Interviewer: The target is a DUF2283 domain-containing protein from the Parcubacteria group: MKRKFLKISYEPEADVLRIEMRRGKLYDTIELGNFIIHLDKNLKPLYMEILKAKDFLLKTNQSVLRQIKEPVAVL

The starting design is an 81-residue minibinder: MRERLREIIKKYAPELGEGFAEINLEFLDEAVKKIDPEDAAILLIAAYPGVLEKFKDKVDKEAIERFIDELEEEIERAESQ

Computed backbone of the complex, before any changes:
Amino acid sequence: MKRKFLKISYEPEADVLRIEMRRGKLYDTIELGNFIIHLDKNLKPLYMEILKAKDFLLKTNQSVLRQIKEPVAVL
Amino acid sequence: MRERLREIIKKYAPELGEGFAEINLEFLDEAVKKIDPEDAAILLIAAYPGVLEKFKDKVDKEAIERFIDELEEEIERAESQ
């Protein structure tokens, strides 16, 4: 079974992409760079927020501007 | 599973850029300290459809879709074991 999300939304004023994975009671929250992950008591993701979503987009799609005819060695 | 996820991320770095590899490898390495590698992969799979939907004219859609597909295949392979 592929992809299981409940809902995806974007808040333009805050530039935050919010993704709901499942319903549940919030127990803990962790921050990992641009990602904020909300967890239940079993440490399973309930929902995630991607802060500075435009910056995340630009960083994950740089190759278009720096077009190289052949694949480069990995970093 | 963590090592295979790292390989998939590195595979798409030439197409998506150094920033792609940096962000996703950092996310993976830090996330697996607290959540299962499978859940970390699911979060990556969830993150990119939102990007595609809201910012579609600013991304390499085909490369991102292939990346997502490979993550999904790895999850399915691990779940079949």

Where do they meet?

Designer: Binder helices 2 and 3 cover a largely hydrophobic surface, including target strand residues Leu32, Phe35, Ile37 and Met48 and helical Phe56 and Leu57. Target Arg3, Asp28 and Lys44 form salt bridges with the binder. All structures and binding outcomes here are computed, not measured.

Interviewer: What happens with binder Gly19 to Trp and Lys34 to Leu?

Designer: That candidate underperforms the start in silico, with no reliable pose. In helix 2, Gly19 grazes target Lys59, while Lys34 pairs with target Asp28. Leucine cannot keep that salt bridge and tryptophan adds bulk, so either might be responsible.

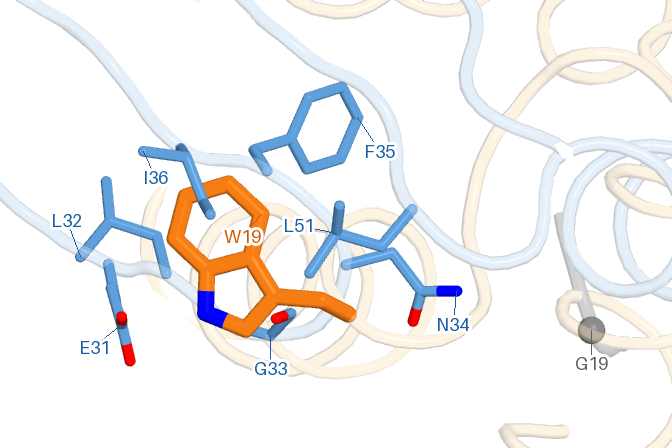
Gly19 to Trp overlaid on the earlier pose near target Leu32 and Phe35, with the old residue gray, the new orange and target residues blue. The close-ups each come from a single predicted structure, whose polar contacts are dashed; the text follows the consensus of the predictions, so the two can differ.

Interviewer: And Ile35 to Leu with Lys58 to Leu?

Designer: It is a poorer predicted binder than the start. The original loop residues rest on target Leu39 and Leu57, respectively. Leucine seems compatible with both, but the candidate's placement is uncertain, leaving the result unexplained.

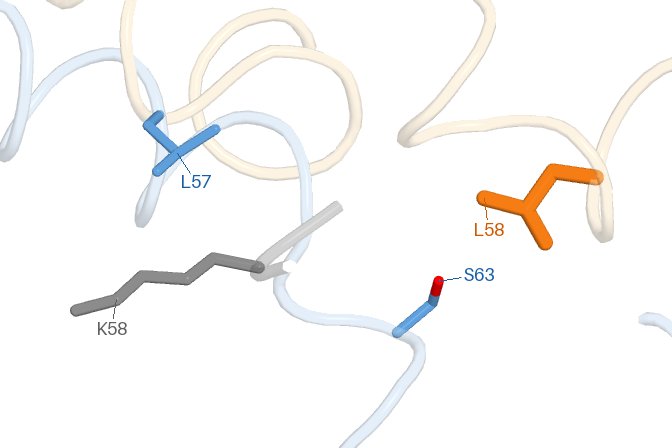
Lys58 to Leu overlaid on the earlier pose, with target Leu57 and Ser63.

Interviewer: How about Glu30 to Met and Glu72 to Trp?

Designer: The pair underperforms in silico and gives no dependable complex. Binder Glu30 lies against target Leu32, and Glu72, in helix 4, pairs with target Arg3. Losing that charge pair may contribute.

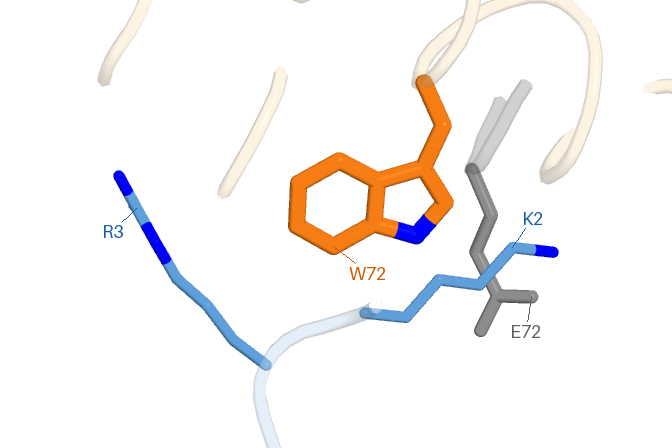
Glu72 to Trp, with target Lys2 and Arg3.

Interviewer: What about Glu53 to Asp with Val59 to Leu?

Designer: This is a poorer predicted binder. Binder Glu53 brushes target Ile8, and loop residue Val59 touches target Leu57 and Asn61. Both changes preserve the chemistry while altering length, but without a trustworthy pose the cause is unclear.

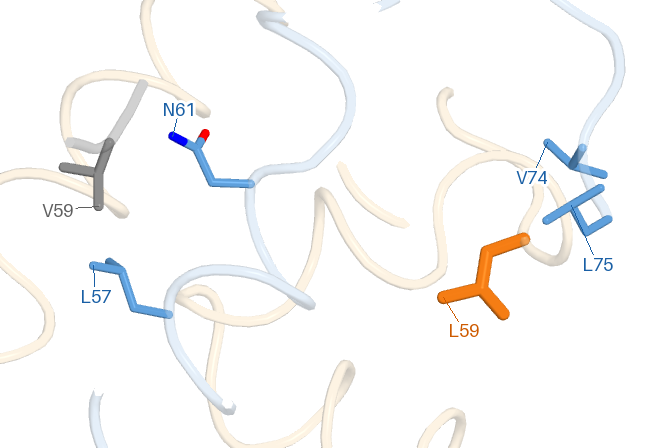
Val59 to Leu overlaid on the earlier pose, with target Leu57 and Asn61.

Interviewer: Glu18 to Arg and Phe27 to His?

Designer: In silico it underperforms, and its position is unresolved. In helix 2, Glu18 has no consistent partner, whereas Phe27 nestles among target Leu32, Phe35 and Ile37. A smaller, polar ring plausibly suits that greasy patch less.

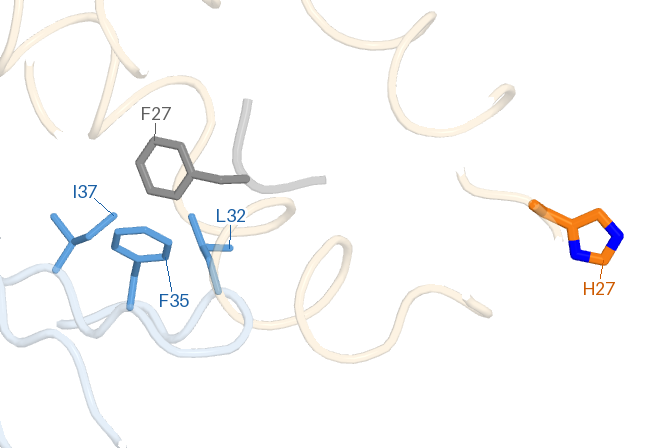
Phe27 to His overlaid on the earlier pose, with target Leu32, Phe35 and Ile37.

Interviewer: What does Asp57 to Glu do alone?

Designer: It makes a poorer predicted binder, with no convincing pose. This loop aspartate has no lasting target contact, so the interface doesn't explain the cost of one extra methylene.

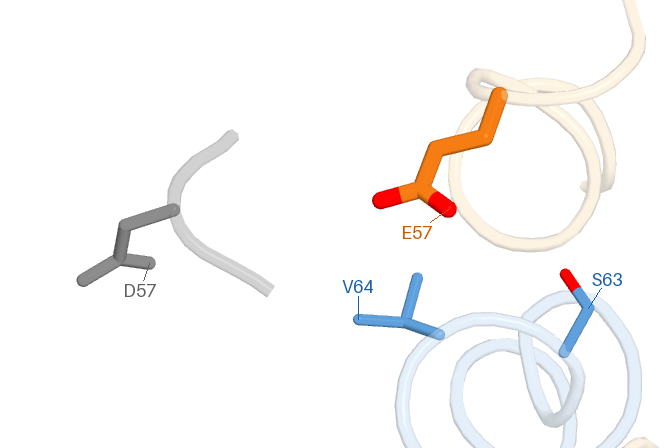
Asp57 to Glu overlaid on the earlier pose, with target Ser63 and Val64.

Interviewer: And Leu43 to Ala with Glu72 to Asp?

Designer: That underperforms in silico and cannot be placed reliably. Binder Leu43, in helix 3, sits against target Met21, Ile37, Pro45 and Met48. Alanine would fill less of that space, and aspartate might reach target Arg3 less easily.

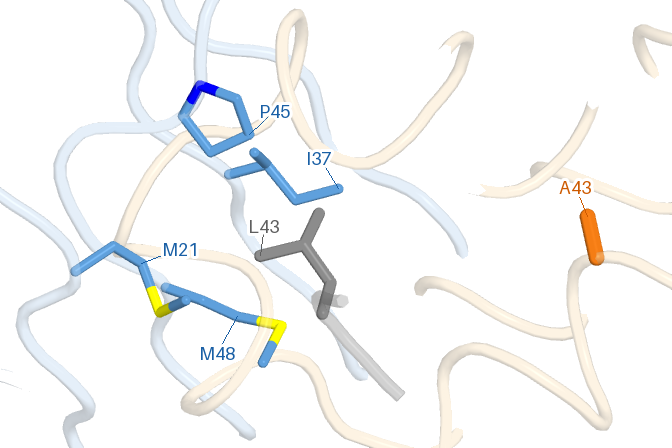
Leu43 to Ala overlaid on the earlier pose, with target Met21, Ile37, Pro45 and Met48.

Interviewer: How does Ala47 to Trp fare?

Designer: It is a poorer predicted binder, so the start remains the best design so far. Ala47, in helix 3, lightly touches target Leu17, Ile19, Phe35, Met48 and Ile50. Tryptophan may not fit there, though no firm pose confirms this.

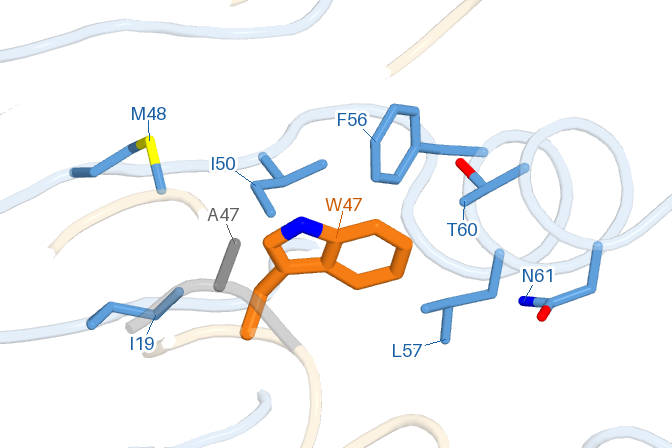
Ala47 to Trp, with target Ile19, Met48, Ile50 and Phe56.

Interviewer: Leu43 to Gln and Lys58 to Gly?

Designer: This outperforms the start in silico and becomes the best design so far. Glutamine keeps target Ile37, Pro45 and Met48 but loses Met21. Glycine only skims target Leu57, where lysine rested, while binder Lys54 gains target Ile8 and Ser9. Glycine may let the loop settle differently, but neither change is isolated.

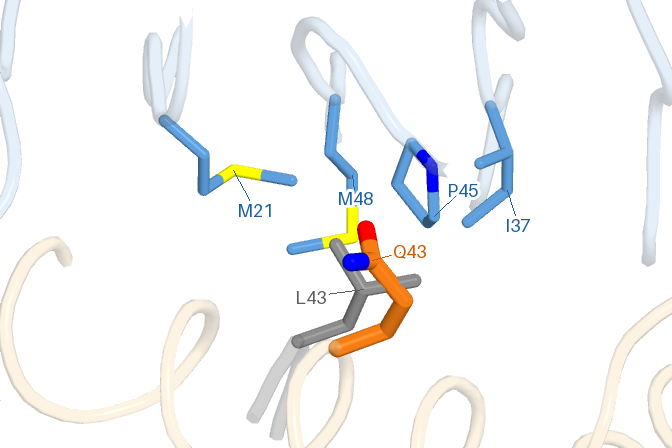
Leu43 to Gln, with target Met21, Ile37, Pro45 and Met48.

Interviewer: Keeping both, what about Pro49 to Val?

Designer: It is a far better predicted binder, and valine stays. Proline touches target Met1 and Phe5; valine meets target Arg3 and Leu6, while binder Ile42 and Ile45 pick up target Met1. Valine restores the backbone NH that proline lacks, which may steady helix 3.

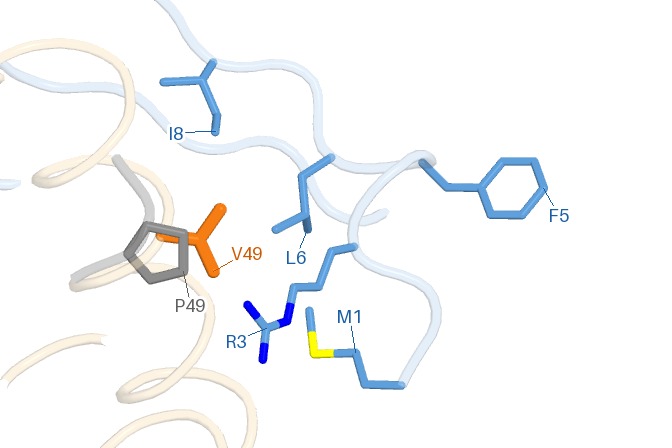
Pro49 to Val, with target Met1, Arg3, Phe5 and Leu6.

Interviewer: Then Gln43 to Leu with Asp69 to Glu?

Designer: The candidate outperforms the best design so far by a wide margin in silico, and both changes carry forward. Glutamine by now touches only target Ile37 and Pro45; leucine recovers Met21 and Met48. Binder Asp69's salt bridge with target Arg3 fades to a glancing contact. Fuller hydrophobic packing is a plausible reason, although the changes come together.

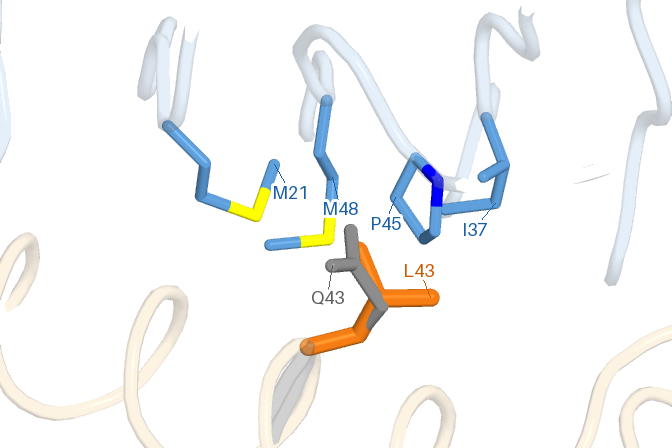
Gln43 to Leu, with target Met21, Ile37, Pro45 and Met48.

Interviewer: What about Asp36 to Ser and Leu43 to Lys?

Designer: That is a far poorer predicted binder, lacking a credible pose. Binder loop residue Asp36 only grazes target Lys44. Putting a charge into leucine's hydrophobic seat looks the likelier problem, though that is an inference.

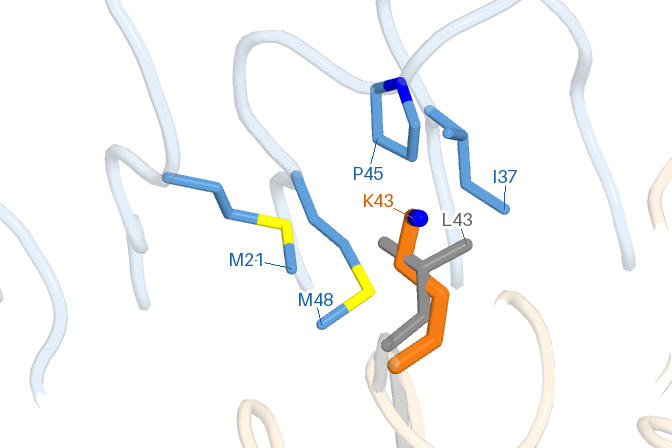
Leu43 to Lys, with target Met21, Ile37, Pro45 and Met48.

Interviewer: And Leu16 to Ile?

Designer: It underperforms in silico. This helix 1 position keeps its backbone hydrogen bonds to target Gln62 and Ser63 and adds contact with Asn61. However, binder Tyr48 loses target Thr60, and binder Val51 loses target Phe56. Branching nearer the backbone may disturb the surrounding fit.

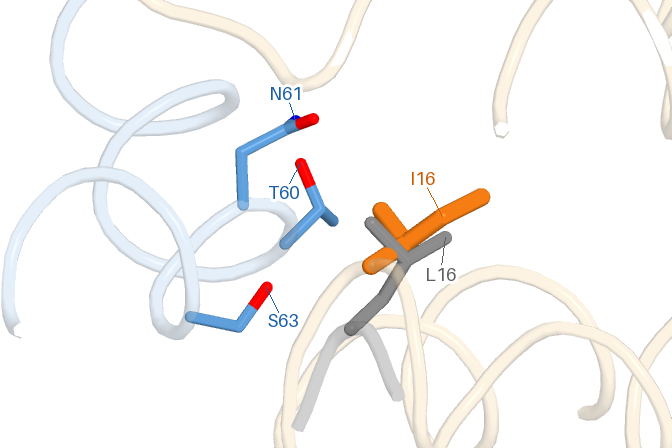
Leu16 to Ile, with target Thr60, Asn61 and Ser63.

Interviewer: Tyr48 to Phe with Glu72 to Leu?

Designer: The result is a much poorer predicted binder. Phenylalanine keeps tyrosine's contacts with target Phe56 and Thr60, while leucine trades the salt bridge to target Arg3 for contact with Met1. Either the missing charge or the missing hydroxyl could matter.

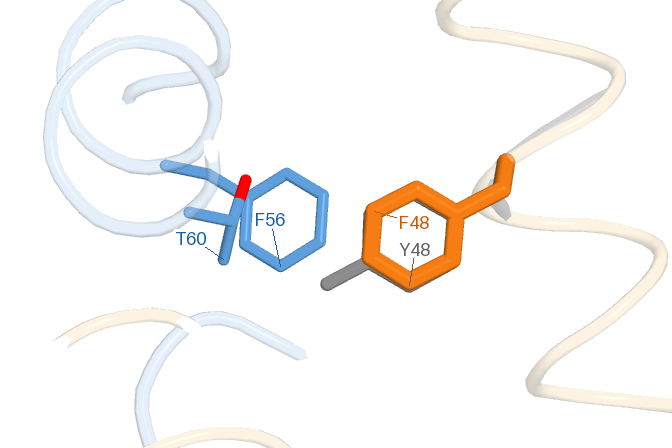
Tyr48 to Phe, with target Phe56 and Thr60.

Interviewer: How about Gly58 to Trp?

Designer: In silico, it underperforms. Glycine skims target Leu57, Asn61 and Val64. Tryptophan reaches target Lys54, but binder Phe55 loses that residue and binder Val59 loses target Leu57, suggesting that the ring displaces its loop neighbours.

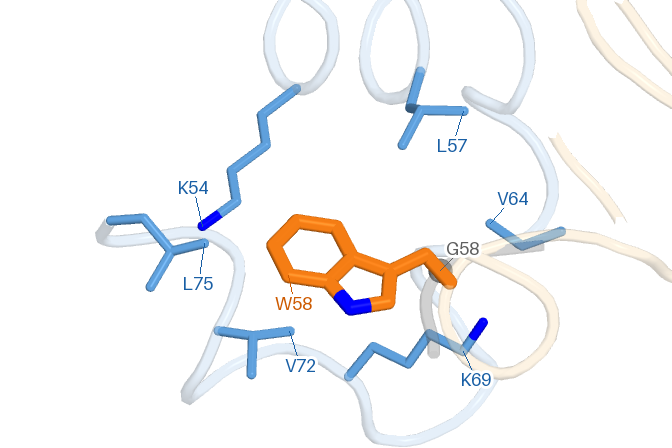
Gly58 to Trp, with target Lys54, Leu57 and Val64.

Interviewer: And Gly17 to Phe?

Designer: It underperforms heavily in silico. This loop glycine brushes target Gln62, whereas phenylalanine finds no stable partner. The binder shifts, and its Leu16 and Glu18 lose their backbone hydrogen bonds to target Gln62. The turn probably needs glycine's small size or flexibility.

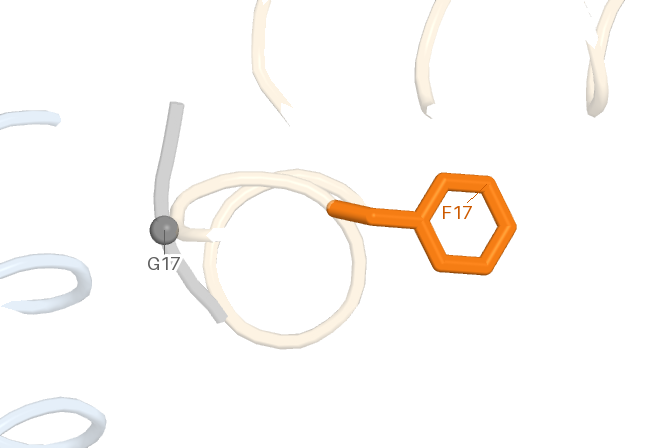
Gly17 to Phe, with the old binder overlaid on the new pose.

Interviewer: What of Phe20 to Asn and Glu72 to Ile?

Designer: They give a far poorer predicted binder. In helix 2, asparagine keeps phenylalanine's contact with target Thr60 and adds a hydrogen bond. Isoleucine touches target Met1 instead of pairing with Arg3, and backbone bonds to target Gln62 are lost. Either change could be responsible.

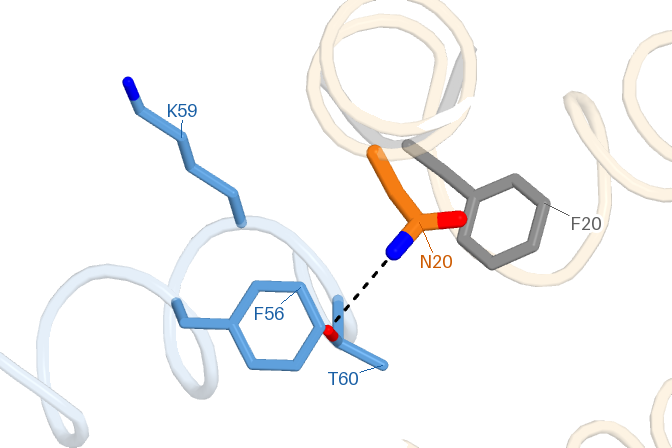
Phe20 to Asn, with target Phe56, Lys59 and Thr60.

Interviewer: And Gly19 to Ala?

Designer: It performs about the same in silico, so glycine stays. Alanine touches target Lys59, but binder positions 18 and 19 lose backbone hydrogen bonds to target Gln62, perhaps an even trade.

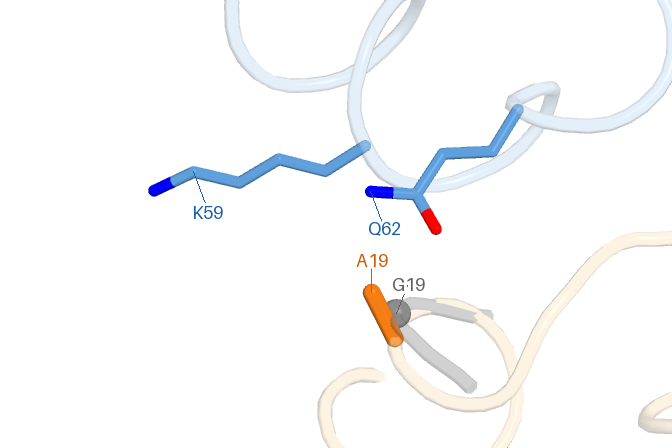
Gly19 to Ala, with target Lys59 and Gln62.

Interviewer: Which design is best overall?

Designer: The one carrying Pro49 to Val, Lys58 to Gly and Asp69 to Glu, with Leu43 restored. It has a confidently modelled interface and is a far better predicted binder than the start: MRERLREIIKKYAPELGEGFAEINLEFLDEAVKKIDPEDAAILLIAAYVGVLEKFKDGVDKEAIERFIEELEEEIERAESQ

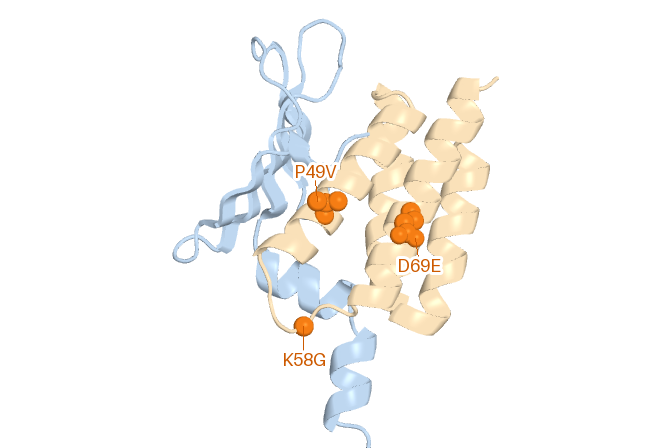
The final complex, with the target pale blue, the binder pale orange and side chains that differ from the start as orange spheres.

Interviewer: So what does this target want from a binder?

Designer: The predictions favor a hydrophobic centre, with binder Phe27 and Leu43 on the target's strands and binder Tyr48 and Phe55 against its helix. Valine in place of proline at binder position 49 is the one gain traced to a single change. Around that centre, they favor backbone hydrogen bonds to target Gln62 and Ser63, and salt bridges from binder Lys34, Asp39 and Glu72 to target Asp28, Lys44 and Arg3, respectively. Every candidate replacing Glu72 underperforms in silico, though each carries another change.

They also favor keeping binder positions 17, 47 and 58 small, avoiding large aromatic rings there, and probably avoiding alanine or lysine at 43. Even conservative swaps at binder Leu16 and Asp57 carry a predicted cost.